Side-chain changes in a minibinder against YciA

The target is the bacterial acyl-CoA thioester hydrolase YciA.

Target sequence: MEEFCDLPEGKLILRTLAMPADTNANGDIFGGWIMSQMDIAGGILSKEVAGTRTVTIAVESMKFIRPVKVGDVVCCFGQVDRIGTTSITLSLEVWVQPVLRHEASDCPRFKVTEAAFTYVAIDDQGNKTPIVQQDC

Starting minibinder sequence: SNFTKEERRALNYLVIMLFIAWNAPPSEENKKRVDELSDEIIEILEELGEDGKEVLEAMKKLKEMIKNGDDYYEIIEQFNKVFELL

The two are predicted to dock like this:
Amino acid sequence: MEEFCDLPEGKLILRTLAMPADTNANGDIFGGWIMSQMDIAGGILSKEVAGTRTVTIAVESMKFIRPVKVGDVVCCFGQVDRIGTTSITLSLEVWVQPVLRHEASDCPRFKVTEAAFTYVAIDDQGNKTPIVQQDC
Amino acid sequence: SNFTKEERRALNYLVIMLFIAWNAPPSEENKKRVDELSDEIIEILEELGEDGKEVLEAMKKLKEMIKNGDDYYEIIEQFNKVFELL
Repeated sequence: MEEFCDLPEGKLILRTLAMPADTNANGDIFGGWIMSQMDIAGGILSKEVAGTRTVTIAVESMKFIRPVKVGDVVCCFGQVDRIGTTSITLSLEVWVQPVLRHEASDCPRFKVTEAAFTYVAIDDQGNKTPIVQQDC
Repeated sequence: SNFTKEERRALNYLVIMLFIAWNAPPSEENKKRVDELSDEIIEILEELGEDGKEVLEAMKKLKEMIKNGDDYYEIIEQFNKVFELL
């Protein structure tokens, strides 16, 4: 059945089940927890690309689209937009797959948040270090 | 927007920190952090004069909505408007 749906862009990096302990003061899974999932996912991808430690230096174009509910499977997708001498900019998207709420929807997943995250590669002393891109 | 790259990044960072503090479990520390961050953002925007005017008005509205305990999702939408203007 299905399937005429928007698809995530980029690579699946992180897949987490939203739990009751992750709710905010309003009782929704939103905001700070979602941001932490994005930062964890971006940290993973940026380290894979850089081959070194990385630190987050900027988040831009943030948009909160839809709420996340307890029991949703939260999927962070990412792709590399730009690699500079010491920096990496990723497009990150957060999508949810509802598990505890069955719907007649044709779309199994939908986007809830997006942003651009920029990381800098650093060495063991915390200094910026050049990113050496590999062929293939 | 009329901001330099550095201004935009700094403002985005501070608004994100405000969102995280506002969306965190209630505590006296988080309430104080919300006040400090919103005031710092507003001060920076006031120093930017006309370049910051549109974002400044959106931020003042956001601060008032948070203080009044307005509807949670209406506050989220005001955050999105601030981010859109940056």

All structures and binding outcomes here are computed predictions, with no measurements behind them.

The first mutant is Phe19→Tyr, in the binder's first helix. The starting design has no reliable placement on the target, so Phe19 has no contacts to describe. Predicted affinity is far higher with the change. The binder now settles into a defined position, with Tyr19 against the target's Gly31 and Phe64. The only addition is a hydroxyl, but no hydrogen bond to it is evident, so the contacts do not fully explain the gain. This mutant becomes the incumbent, the design on which further changes are made and judged.

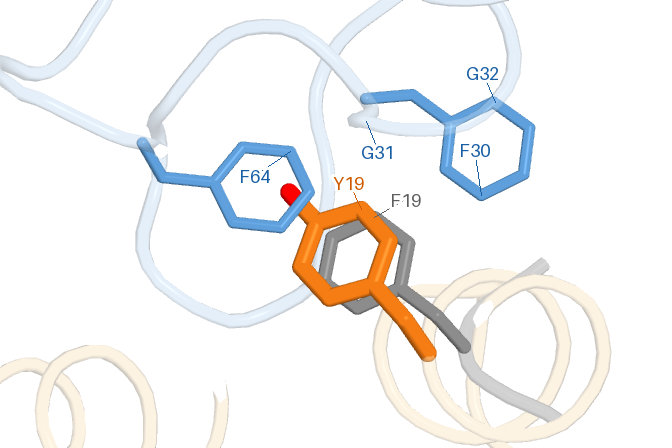
Phe19→Tyr near the target's Phe30, Gly31, Gly32 and Phe64, with the old side chain gray, the new one orange and target residues blue. Here and below, any dashes link polar atoms that lie close in one sampled model; only those that persist from model to model count as bonds in the text.

Arg9→Tyr replaces a residue of the same helix that rests on the target's Ala58. The change is expected to help. Tyr9 keeps that contact and also reaches the target's Glu60, probably because a flat ring covers this stretch of strand better than a flexible arginine does. The incumbent now carries both Tyr9 and Tyr19.

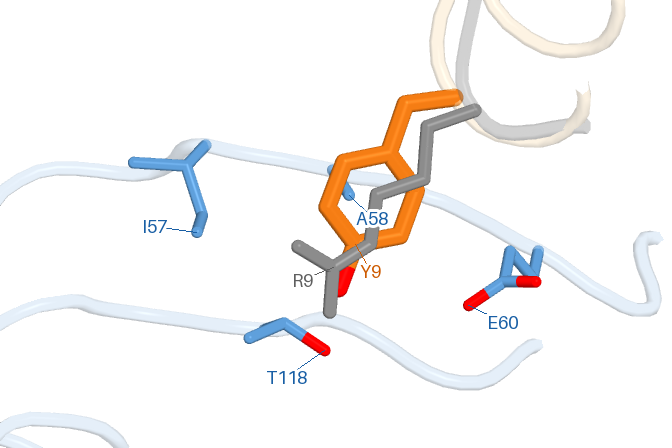
Arg9→Tyr beside the target's Ile57, Ala58, Glu60 and Thr118.

Tyr13→Arg alters a first-helix residue that makes no lasting contact with the target. The mutant is predicted to bind far worse, and no longer docks reliably. Interface contacts do not explain this, though the tyrosine may support the binder's own structure. Tyr13 stays.

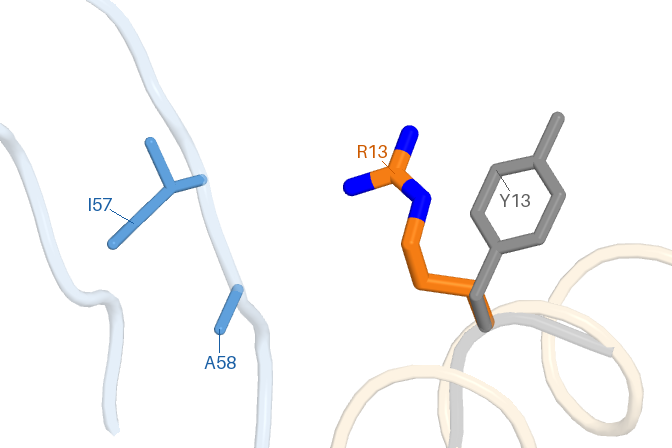
Tyr13→Arg overlaid on the incumbent's complex, near the target's Ile57 and Ala58.

Tyr19→Trp enlarges the ring that lies against the target's Gly31 and Phe64. This is predicted to be highly damaging, and the incumbent stands. No dependable complex forms in the model. A ring resting on glycine comes close to the target's backbone, where there may be no room for the larger indole.

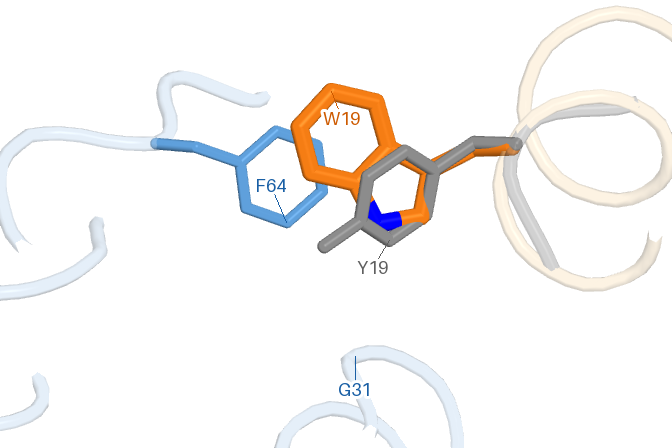
Tyr19→Trp overlaid on the incumbent's complex, with the target's Gly31 and Phe64.

Tyr19→Phe removes the hydroxyl from that same ring beside the target's Gly31 and Phe64, this time with the binder's Tyr9 present. Predicted affinity is far lower, and the binder's placement becomes uncertain again. Tyr9 evidently cannot make up for the missing hydroxyl, and Tyr19 is kept.

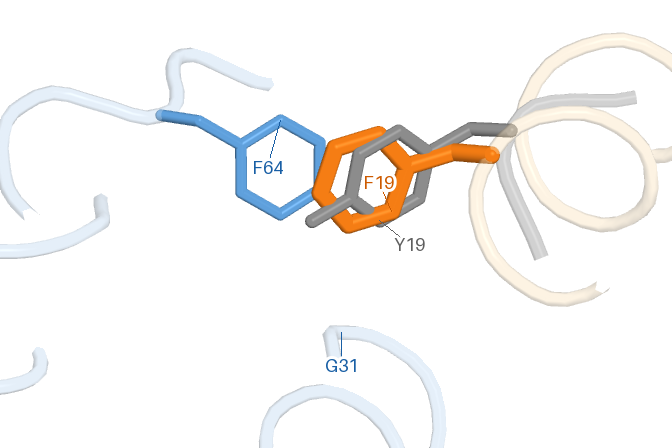
Tyr19→Phe beside the target's Gly31 and Phe64.

Arg8→His changes a first-helix residue that forms a salt bridge with the target's Glu60. The mutant underperforms in silico. His8 still touches Glu60 and hydrogen-bonds to it. Elsewhere, the binder's Tyr72 gains packing against the target's Asn24, while the binder's Pro26 loses contact with the target's Ala25. Histidine is mostly uncharged at neutral pH, so the lost charge pairing is the likely cost. Arg8 remains.

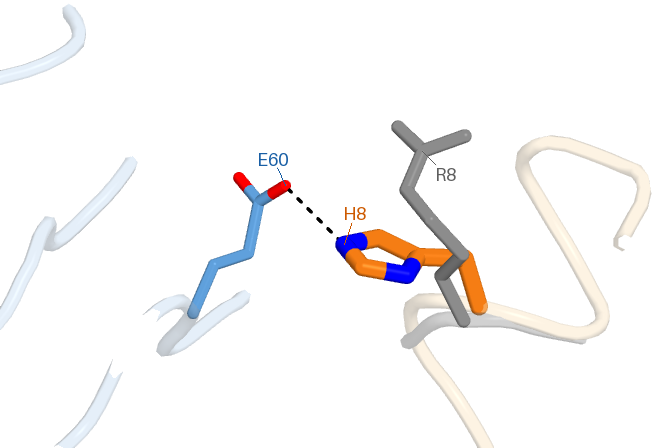
Arg8→His next to the target's Glu60.

Arg8→Gln puts a neutral amide in place of the arginine paired with the target's Glu60. This is expected to hurt badly, and it is not carried forward. The model finds no trustworthy binding arrangement. Glutamine can donate hydrogen bonds, which suggests that polarity alone cannot replace the salt bridge.

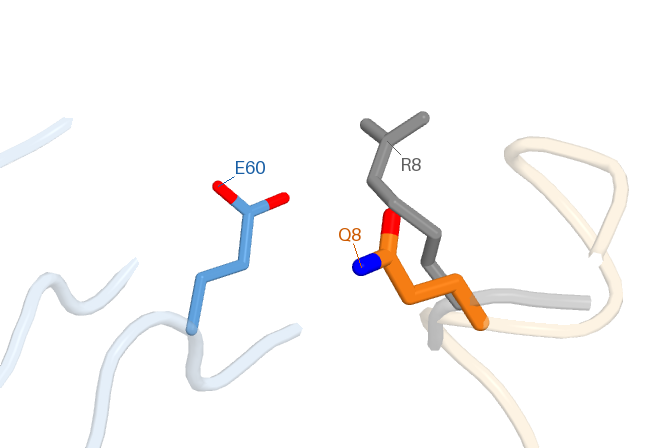
Arg8→Gln next to the target's Glu60.

Tyr73→Glu lies in the binder's fourth helix, where the tyrosine hydrogen-bonds to the target's Asn26 and Asp28 and leans on its Pro67. The mutant is predicted to bind worse. Glu73 holds no persistent contact with the target. It lacks a ring to lay against the proline, and its negative charge is probably unwelcome near Asp28. The incumbent keeps Tyr73.

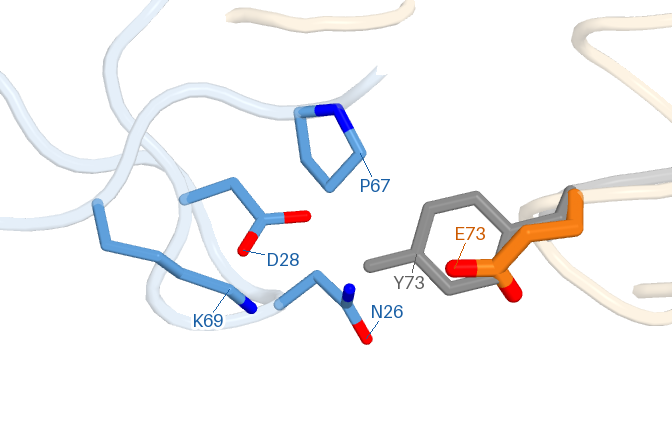
Tyr73→Glu among the target's Asn26, Asp28, Pro67 and Lys69.

Tyr9→Glu exchanges the ring covering the target's Ala58 and Glu60 for an acid. Predicted affinity is much lower. Glu9 still touches Ala58, but it brings a negative charge close to Glu60. Repulsion, together with the loss of the ring's broad surface, is the likely cause. Tyr9 is retained.

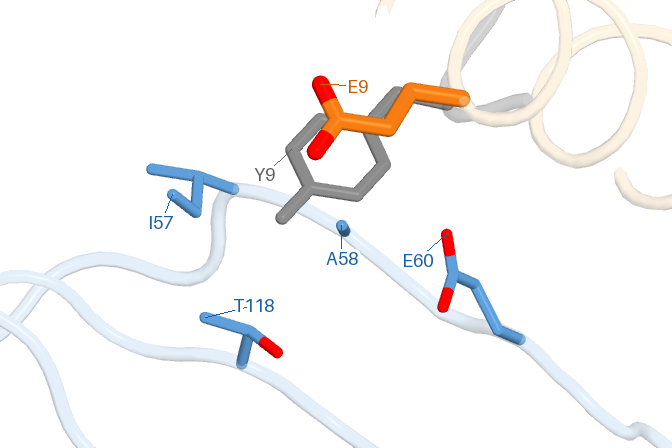
Tyr9→Glu beside the target's Ile57, Ala58, Glu60 and Thr118.

Tyr19→Ser keeps a hydroxyl but removes the ring that meets the target's Gly31 and Phe64. The mutant underperforms severely in silico and cannot be placed with any certainty, so Tyr19 stays. Taken with the phenylalanine and tryptophan results, this suggests that the site needs both a ring of the right size and a hydroxyl at its tip.

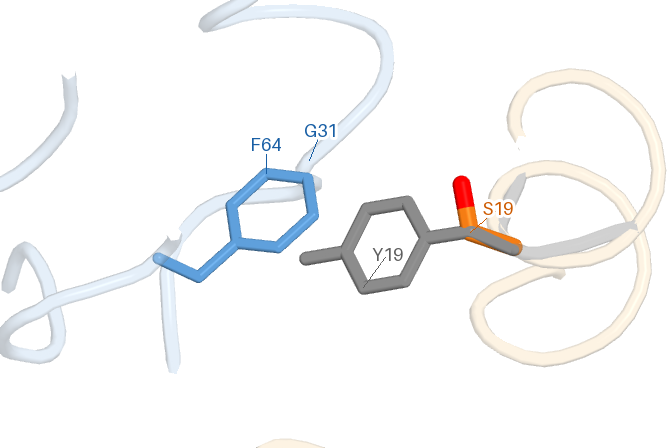
Tyr19→Ser overlaid on the incumbent's complex, with the target's Gly31 and Phe64.

Ile76→Val trims one carbon from a fourth-helix residue that only grazes the target's Phe64. The change is expected to hurt, and Ile76 is kept. Val76 grazes Phe64 too, so the contacts offer no explanation. Isoleucine may fill space within the binder better, or suit the helix better than valine.

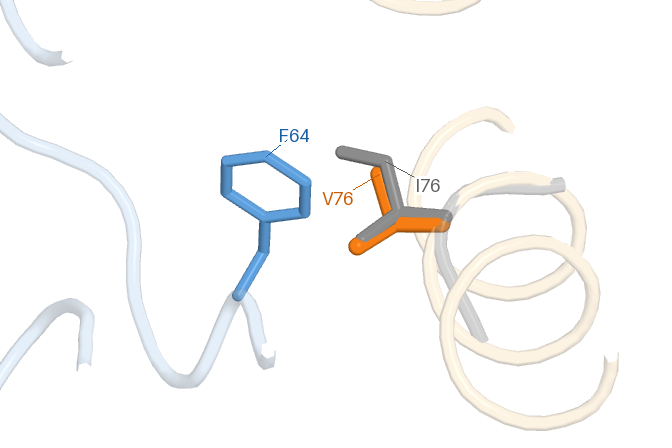
Ile76→Val near the target's Phe64.

Pro26→Val changes a binder loop residue that sits against the target's Ala25. It is predicted to be very damaging, leaving the incumbent as it is. The mutant has no well-defined position on the target. Valine is also nonpolar, so what is missed may be proline's restraint on the backbone, which could hold the loop in shape.

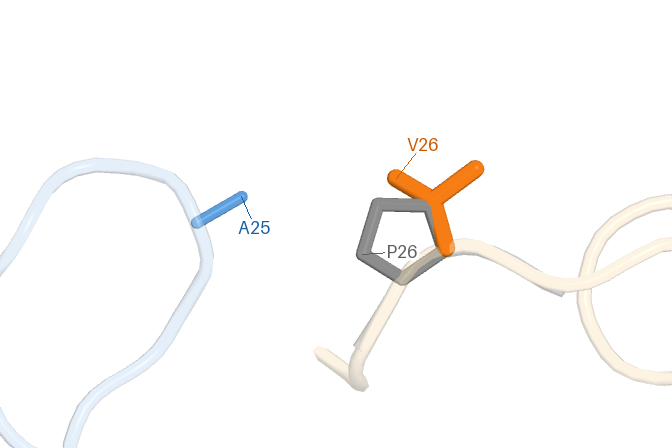
Pro26→Val overlaid on the incumbent's complex, near the target's Ala25.

Arg8→Lys preserves the positive charge of the residue that bridges to the target's Glu60. The mutant is predicted to bind worse. Lys8 only brushes Glu60, and the salt bridge is gone. Arginine's longer reach and forked guanidinium group probably engage the carboxylate in a way that lysine, histidine and glutamine cannot match. Arg8 stays in the incumbent.

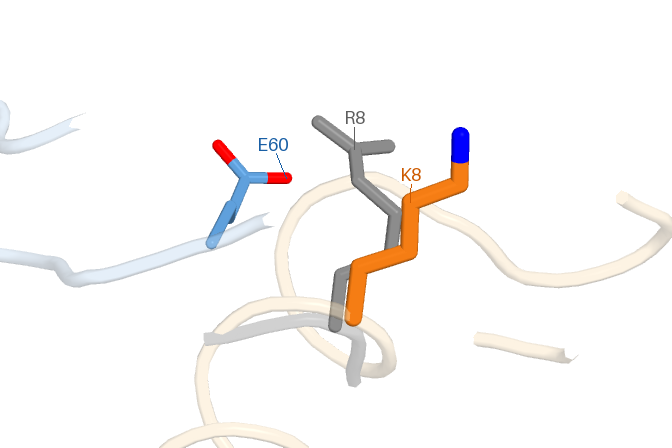
Arg8→Lys next to the target's Glu60.

Ala24→Met lengthens a binder loop residue in light contact with the target's Phe30. Predicted affinity is far lower, and no convincing complex emerges. A light contact need not mean spare room, and methionine may crowd Phe30 or disturb the binder's loop. Ala24 remains.

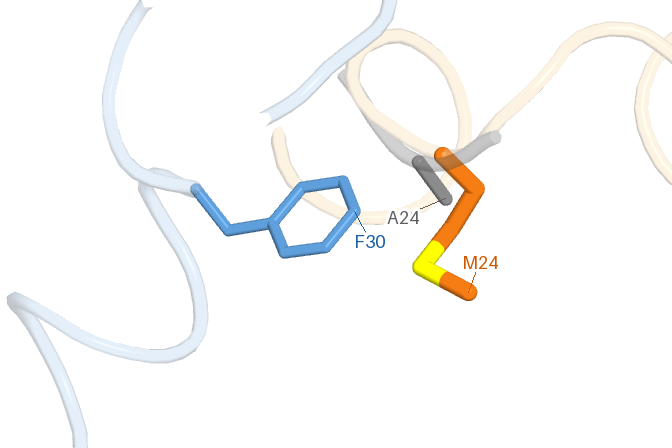
Ala24→Met overlaid on the incumbent's complex, near the target's Phe30.

Asn12→Met replaces a small polar residue of the first helix that lies against the target's Glu60. The mutant underperforms by a wide margin in silico. Met12 contacts the target's Val59 instead. Meanwhile, the binder's Arg8 gains a hydrogen bond to the backbone of Glu60, its Tyr9 gains one to Glu60 as well, and its Ile20 meets the target's Met35. These added contacts do not account for the loss, although the longer side chain may shift the helix into a poorer overall fit. Asn12 is kept.

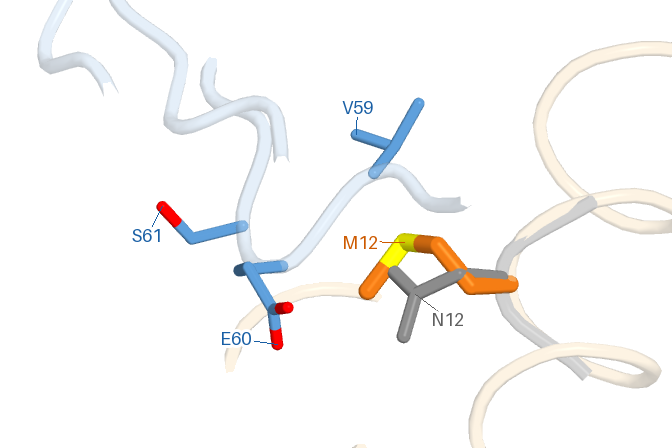
Asn12→Met beside the target's Val59, Glu60 and Ser61.

Asn23→Asp sits at the end of the first helix, where the asparagine touches and hydrogen-bonds to the target's Asn24 and also bonds to the backbone of its Gly31. The change is predicted to be advantageous. Asp23 preserves all these interactions and adds contact with the target's Phe30. Its shape is nearly the same, and a carboxylate may accept the hydrogen bonds more strongly than an amide. This mutant becomes the incumbent.

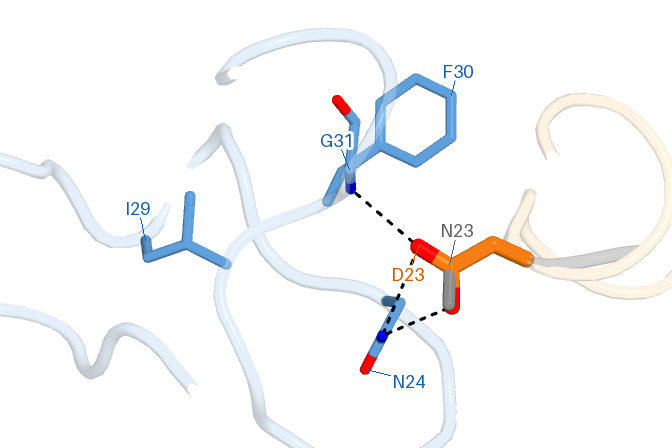
Asn23→Asp among the target's Asn24, Ile29, Phe30 and Gly31.

The best design overall is Arg9→Tyr + Phe19→Tyr + Asn23→Asp. It is predicted to bind far better than the starting design, and its interface is modelled with confidence.

Final sequence: SNFTKEERYALNYLVIMLYIAWDAPPSEENKKRVDELSDEIIEILEELGEDGKEVLEAMKKLKEMIKNGDDYYEIIEQFNKVFELL

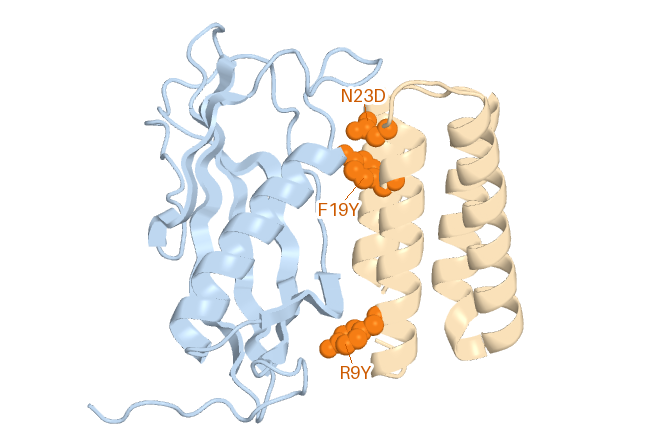
The whole final complex, with the target pale blue, the binder pale orange and the side chains that differ from the start as orange spheres.

The predictions favor a binder whose first helix carries much of the interface. Along the target strand from Ala58 to Glu60, they prefer arginine at binder position 8 for the salt bridge, tyrosine at 9 to cover the strand, and a compact asparagine at 12. Further along, they strongly favor tyrosine at 19, against the target's Gly31 and Phe64. At 23 they prefer aspartate, which bonds to the target's Asn24 and the backbone of its Gly31. The binder's Ile16 and Ile20, which were not varied, supply nonpolar contact around the target's Met35.

In the following binder loop, the predictions favor a small alanine at 24 and a rigid proline at 26. In the fourth helix they favor Tyr73, which offers both a ring and hydrogen bonds to the target's loops. The binder's Tyr72, Asn80 and Phe83 also contact those loops, but their preferences are untested.

The changes to avoid, as predicted, are acids at binder positions 9 and 73 near the target's own acids, methionine at 12 or 24, and substitutes for Arg8 or Tyr19, even close relatives. The binder's Tyr13 and Ile76 also deserve caution, since the changes tried there lower predicted affinity even though these residues make little or no contact with the target.